# Nanobody variants against a glycerol-3-phosphate responsive antiterminator

The target was the glycerol-3-phosphate responsive antiterminator from Eubacteriales.

Target sequence: MGFLETIMEGTKIGGALRRLEDLEELIGHPKIRTIFLLGGDVNQLPNAIKRIRVAQKNVLAHIDLIEGIGKDKAGIHLLKRMGVQGIVTTKSNLVKLTHDEGLWVVQRVFIVDSESIKTAIRVASDMKPSAVEILPATVPRFVIRDLKKSLGIPVLAGGLLRTEADVREAFEKGIDAVSTSLRHLWQFS

Starting nanobody, numbered sequentially: QVQLQESGGGLVQPGSSLRLSCAASGFDFREYLMHWVRQAPGKGPEWVSSILGGIEITNYATSVKGRFSISRDNPSKTLYLQMNSLRPEDSAVYYCARTPLSDLGREDAEPDYRGQGTQVTVSS

This is the structural model for those sequences.
């Protein structure tokens, strides 16, 4: 089974957790099945991850943004031991290391010009992540078309999603799922 | 030292146009998402518009869409806001602000720096 079926469990909105004080709302949210950890440190995360998993929700940690964890094989293994289902990273060299640990891996890429589009396609084709997440989610339609045509894996997006119309437009462009830290968007479905 | 200096505000009548400018210095302008944020007296900050370079990625608050146009000139490190068909409810202090590209996935992230602001007053 692929990333969307296993990790998103049929939902299209993931909860992006930036601050740990928002954890309780995400854990209790009836429409959120997947939580993306976008902050915190090595001391705070074990309890947070345990609480997410006890609530029977999936959790992926953005390893680049966690303080006190090496951005390497050891750091990935530590997060696995804490109970994450996967890793989010901008670092393409971590994709294979994450696969080797038996974890899902989302390669995060920034789309800021035409060269970054070509680079995203090349890197994801070489590294074969479980999914790519593009930032921002508000890129022109052709970007999503080119990525999906080239990669054959789910395309997630985040960033600059401020309204329900923004989210609707992202899905209309072909984005498979979005992540957002804005609570009013967690109810979109 | 990071600096963002807004200019171009003023007192205008409803239906008028204004063009705001923001001169940036002390950082790599291309590495930042740029915003306009406004704040009316007694109210909290309201996001107006954002722009990312390269492929013209722009976004606007519903209240200004179709009337305001954000742009940037990376060589001169200048951000602009063209405001057309101004209304009294557009009256506010307008701030130029930046967000690092690494924070793009955090829509609720506060900008890491904003300028002093420029006053726009729309009244008859």
């Amino acid at each position: 089974m692929g990333f969307l079926e296993t990790i998103m469990e049929g939902t299209k909105i993931g909860g992006a957790l930036r601050r740990l004080e928002d954890l309780e709302e995400l854990i209790g949210h009836p429409k959120i099945r997947t939580i993306f950890l976008l902050g915190g440190d090595v001391n705070q995360l074990p309890n947070a991850i345990k609480r997410i998993r006890v609530a029977q929700k999936n959790v992926l940690a953005h390893i680049d943004l966690i303080e006190g964890i090496g951005k390497d094989k050891a750091g990935i293994h530590l997060l696995k031991r804490m109970g994450v289902q996967g890793i989010v990273t901008t670092k393409s060299n971590l994709v294979k290391l994450t696969h080797d640990e038996g974890l899902w891996v989302v390669q995060r890429v920034f789309i800021v010009d035409s060269e970054s589009i070509k680079t995203a396609i090349r890197v994801a084709s070489d590294m074969k992540p479980s999914a790519v997440e593009i930032l921002p989610a508000t890129v022109p339609r052709f970007v999503i078309r080119d990525l999906k045509k080239s990669l054959g894996i789910p395309v997630l997006a985040g960033g600059l999603l401020r309204t329900e119309a923004d989210v609707r437009e992202a899905f209309e462009k072909g984005i498979d799922a979005v992540s957002t830290s804005l609570r009013h968007l967690w109810q979109f479905s | 030292q990071v600096q963002l200096q807004e200019s171009g505000g003023g007192l205008v009548q409803p239906g008028s146009s204004l063009r705001l400018s923001c001169a940036a210095s002390g950082f790599d302008f291309r590495e930042y998402l740029m915003h306009w944020v406004r704040q009316a007296p007694g109210k909290g900050p309201e996001w107006v518009s954002s722009i990312l370079g390269g492929i013209e990625i722009t976004n606007y608050a519903t209240s200004v869409k179709g009337r305001f146009s954000i742009s940037r000139d990376n060589p001169s490190k200048t951000l602009y806001l063209q405001m057309n068909s101004l209304r009294p409810e557009d009256s506010a202090v307008y701030y130029c602000a930046r967000t690092p590209l690494s924070d793009l996935g955090r829509e609720d992230a506060e900008p890491d720096y904003r300028g002093q602001g420029t006053q726009v007053t729309v009244s008859s």

All structures and binding outcomes were predicted by computer, and none was measured.

## The CDR loops

In our computational screen, L101->G/A109->K in CDR3 was predicted to weaken binding relative to the parent (the best design so far, here the starting nanobody). Neither could be placed reliably on the target, so no contacts explained the loss.

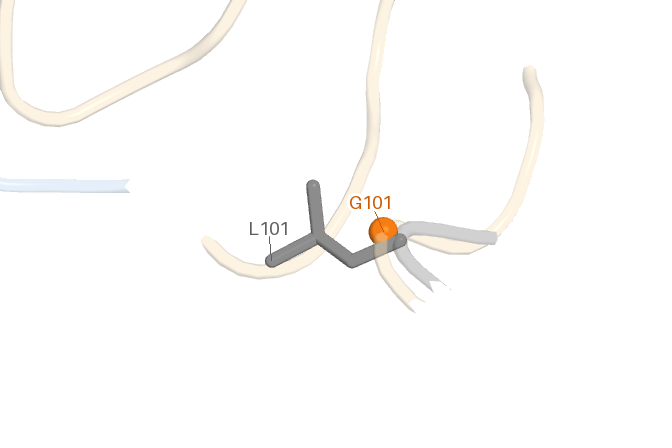
L101->G with the old binder overlaid on the new pose, old side chain gray and new orange; target residues, blue in close-ups, are too distant to appear. Dashes in these pictures mark polar contacts in a single prediction; the discussion ignores those that don't recur across predictions.

For the I55->F/A109->Y mutant, the predicted result was parity with the parent, which was retained. Unlike the parent, it had a defined pose: F55 in CDR2 lay against target V112, D113, S114, I117 and F142, while Y109 touched target L160 and hydrogen-bonded to its backbone. These contacts brought no evident advantage.

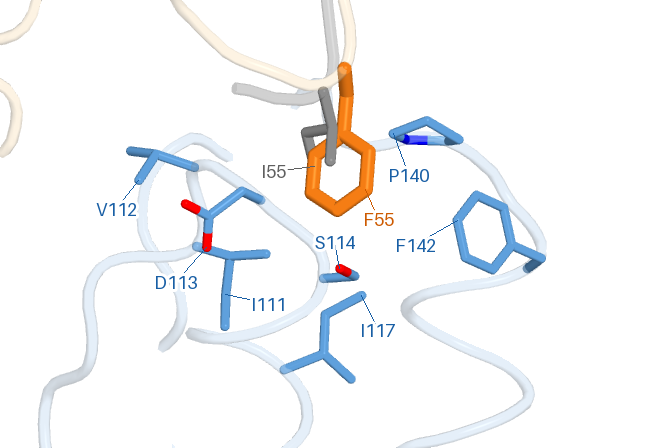
I55->F with target V112, D113, S114, I117 and F142.

For predicted binding, L33->Q/I57->N, in CDR1 and CDR2, was detrimental. Both replacements exchanged aliphatic side chains for polar amides, but without a dependable pose the cause remained open.

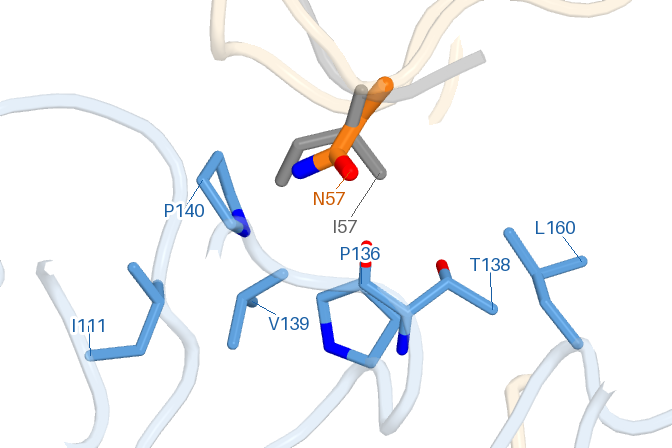
I57->N with target I111, P136 and V139.

When I57->R was applied alone, binding was expected to weaken. The position may prefer a compact hydrophobic residue to a long, charged one, although neither structure was certain enough to show why.

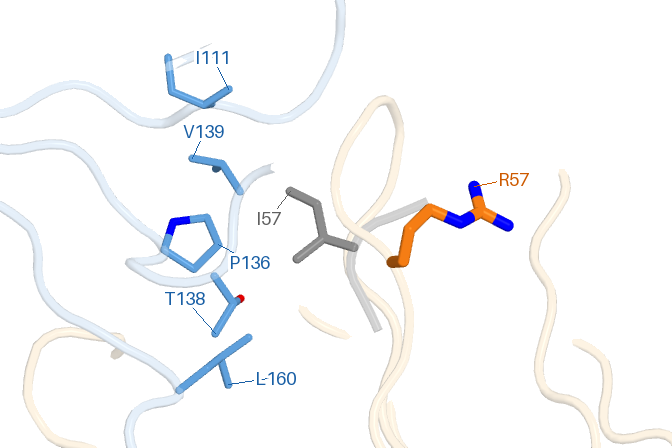
I57->R with target I111, P136, T138 and V139.

The screen predicted weaker binding for L33->Y/L104->Y, which put larger, aromatic side chains in CDR1 and CDR3. The binding geometry stayed uncertain, and the two effects could not be separated.

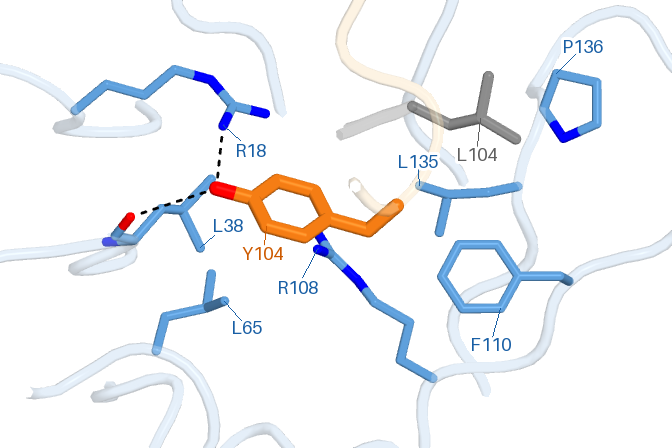
L104->Y with target F110, L135 and P136.

The L52->D mutant gave a computed loss relative to the parent. A carboxylate is costly to desolvate and may suit this CDR2 position poorly, but there were no trustworthy contacts to confirm that.

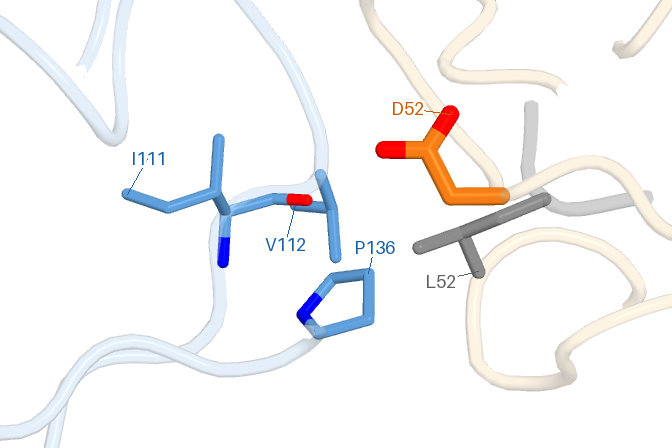
L52->D with target I111, V112 and P136.

## CDR3 and the surface around target E133

For modelled binding, L101->I/E107->Y was highly beneficial, and this mutant became the parent. Where no reliable pose had existed, I101 now rested on target V112. Y107 lay against target A16, L38, L135, G158, G159, S179 and T180, and hydrogen-bonded to E133 and S179. Tyrosine plausibly suited this pocket by offering a ring to its nonpolar walls and a hydroxyl to E133, which would repel glutamate. Neither replacement was tested alone, however.

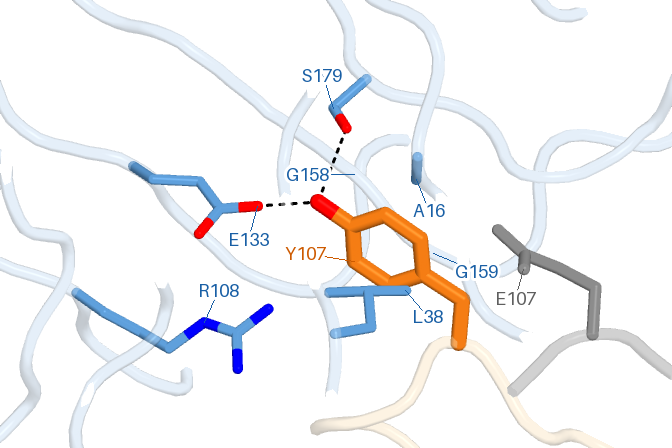
E107->Y, with the old binder overlaid on the new pose, among target A16, L38, E133 and S179.

With R106->L/Y107->D, binding was expected to weaken. Binder R106 had touched target L65 and hydrogen-bonded to the L38 and L65 backbones, whereas L106 met target R18. D107 lost the bond to target E133, bonding instead to T180 and the backbones of G159, L160, L161 and S181. Binder G105 also lost its backbone bond to target R108. The new polar contacts apparently could not make up for the original loop arrangement.

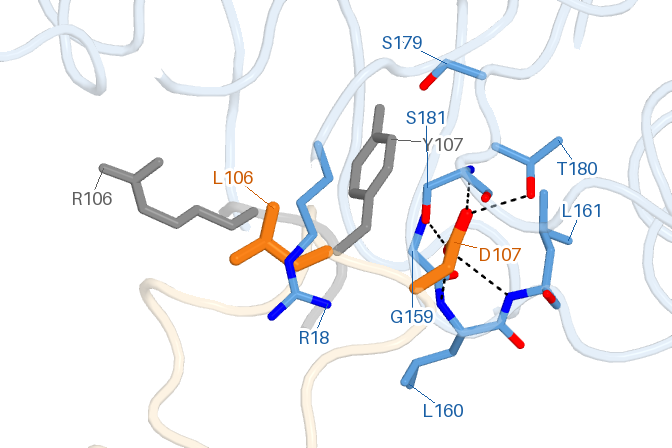
Y107->D and R106->L with target R18, G159, L160, T180 and S181.

## CDR2 and CDR3 near target V112 and R18

Computation predicted that L52->I/D108->S would strengthen binding, and both replacements were carried forward. I52 kept the leucine's contact with target P136 and added V112, while binder residue 108 only grazed target R18 before and after. Either the added packing or the removal of the aspartate could have been responsible.

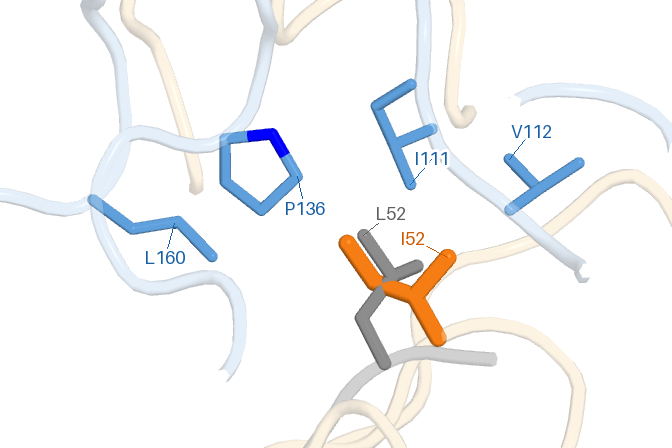
L52->I with target I111, V112, P136 and L160.

The predicted result for G53->R/R106->D was a loss against the parent. R53 pressed on target V112, which glycine had scarcely reached, and residue 106 traded packing on target L65 for a backbone hydrogen bond to R18. Binder E56 gained bonds to target S114, but binder I57 and I101 lost contact with target I111 and F110, respectively. The lost hydrophobic packing may have outweighed the gains.

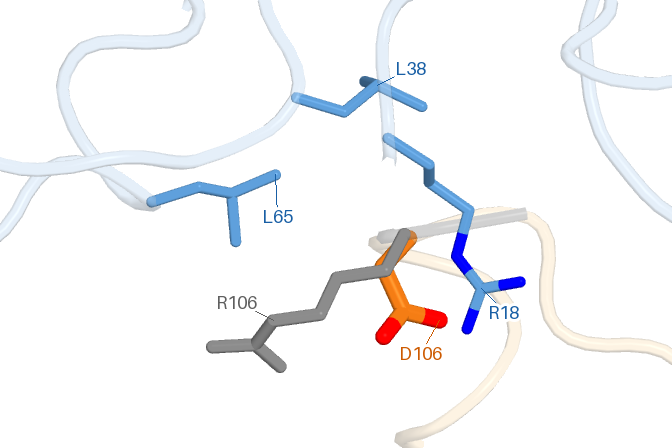
R106->D with target R18, L38 and L65.

I57->M/I101->V was detrimental to computed binding. M57 kept the contacts with target I111 and P136 and extended to V139 and P140. The shorter V101, however, hardly reached target F110 and V112, against which isoleucine had packed. That gap, or the cost of ordering a flexible methionine, could account for the loss.

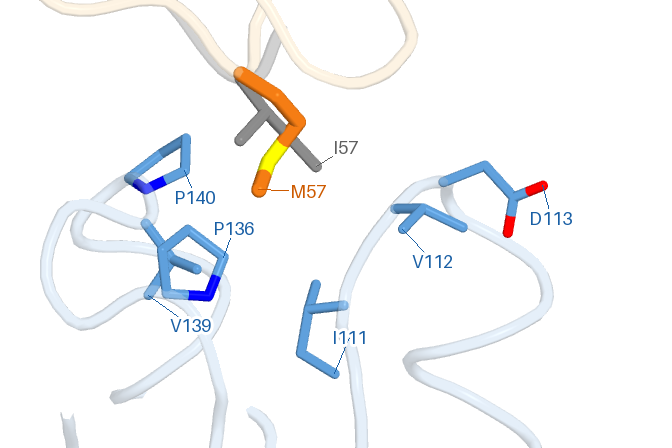
I57->M with target I111, P136, V139 and P140.

When G105->I/Y107->K was applied, predicted binding weakened sharply. I105 kept the backbone bond to target R108 and added contacts with L65 and F110, although binder I101 lost its own contact with F110. K107 formed a salt bridge with target E133 and still bonded to S179, but packed only against L38 and G158. Charge pairing seemed a poor substitute for a pocket-filling ring, though replacing the glycine may also have strained the loop.

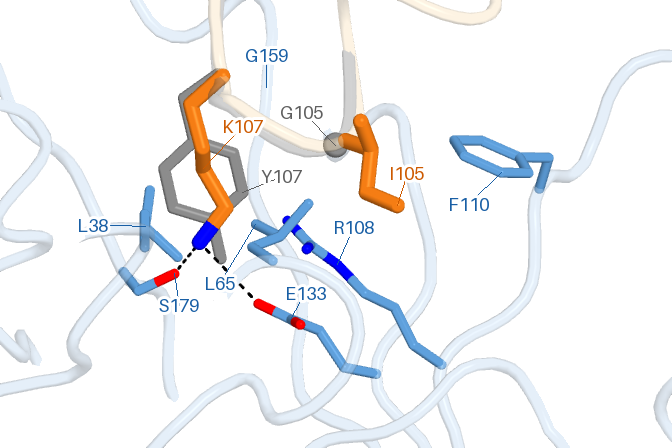
Y107->K and G105->I with target L38, L65, F110, E133 and S179.

In the screen, I52->L/S108->R was predicted to leave binding about unchanged, and the parent was kept. L52 touched target V112 and P136 just as isoleucine had. The new arginine lay against target R18 despite their like charges, and binder R106 gained a bond to the target L65 backbone. With leucine tolerated here, the earlier gain may have owed more to removing binder D108, for reasons the contacts did not reveal.

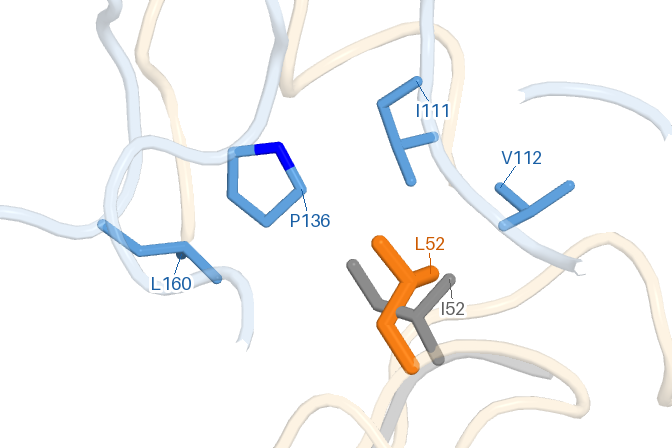
I52->L with target I111, V112, P136 and L160.

The R106->A/Y107->D mutant showed a large predicted loss relative to the parent. Residue 106 moved from target L65 to T180, and D107 gave up the tyrosine's pocket for target L160, S181 and L182. The bond from binder G105 to target R108 disappeared, as in the other D107 mutant, again suggesting a displaced loop.

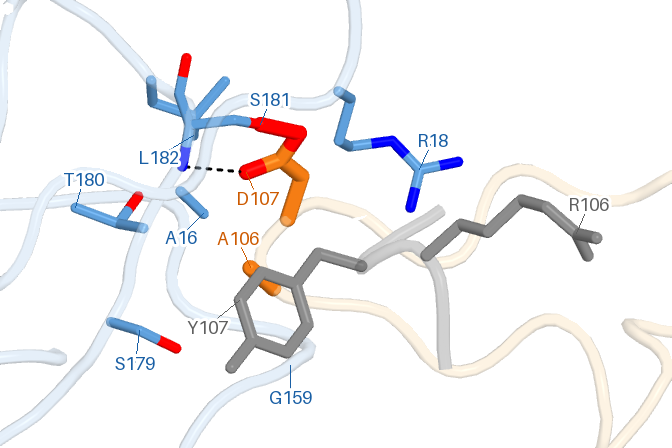
Y107->D and R106->A with target G159, T180, S181 and L182.

## CDR1 and CDR2 around target L160

For predicted binding, N59->Q was beneficial, and it was carried forward. N59 had touched and hydrogen-bonded to target T138. Q59 instead bonded to target R162, D166 and the L160 backbone, and also lay against R162. The extra methylene probably let the amide reach this richer set of polar partners.

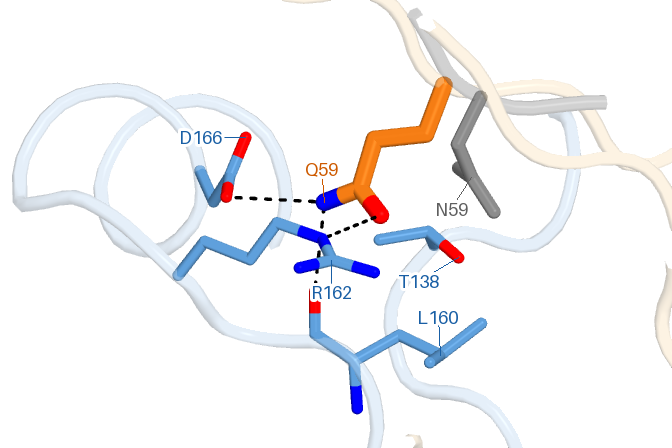
N59->Q with target T138, L160, R162 and D166.

With L33->F/I57->L, binding was expected to weaken. F33 touched target L160 as leucine had, while L57 kept target V139 but exchanged I111 and P136 for V112. Binder L104 gained contacts with target F110, L135 and G159 without offsetting the loss. Isoleucine's shape may have fitted position 57 better, or phenylalanine may have been too bulky at 33.

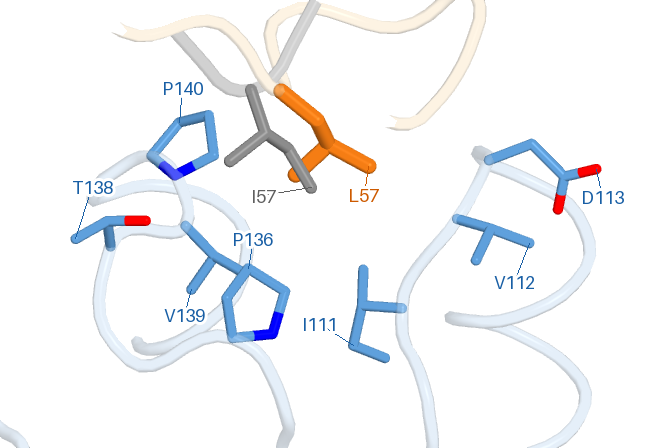
I57->L with target I111, V112, P136 and V139.

## The complete interface

The best design carried L52->I/N59->Q/L101->I/E107->Y/D108->S. It had a confidently modelled interface and was predicted to bind far better than the starting nanobody.

Final sequence: QVQLQESGGGLVQPGSSLRLSCAASGFDFREYLMHWVRQAPGKGPEWVSSIIGGIEITQYATSVKGRFSISRDNPSKTLYLQMNSLRPEDSAVYYCARTPISDLGRYSAEPDYRGQGTQVTVSS

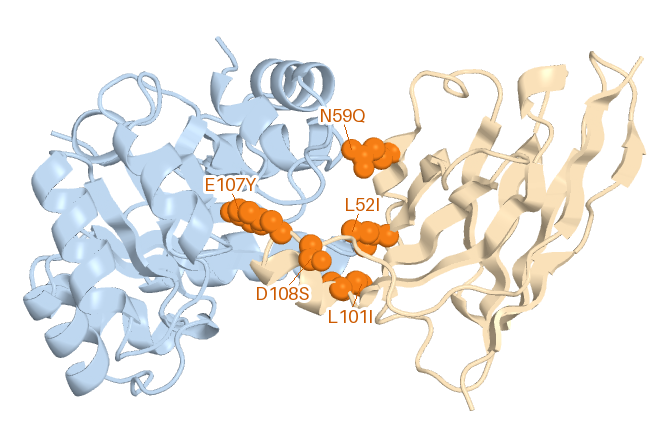
The final complex, with the target pale blue, the binder pale orange and side chains that differ from the start as orange spheres.

The predictions favored tyrosine at binder position 107, filling the pocket lined by target A16, L38 and L135 while bonding to E133 and S179. Beside it, binder G105, R106 and S108 hydrogen-bonded to target R108, the L38 backbone and R18, respectively, with position 108 appearing to tolerate arginine too. Glutamine was preferred at binder position 59, facing target R162 and D166, and was the only gain traced to a single replacement.

Elsewhere, the favored binder side chains were branched and aliphatic: isoleucine or leucine at 52 and isoleucine at 57 and 101, covering target F110, I111, V112, P136 and V139, with leucines at 33 and 104 against target L160. Binder G54 added a backbone bond to target V112, while I55 and framework W47 rested on target D113 and R162, respectively.

The predictions disfavored aspartate at binder position 52 and arginine at 57. On the weaker evidence of paired replacements, they also argued against a charge at 107, a smaller residue at 101, an aromatic at 33 and the loss of G105 or R106. Extra contacts generally did not improve predicted binding when they came at the expense of the tyrosine pocket or the hydrophobic patch.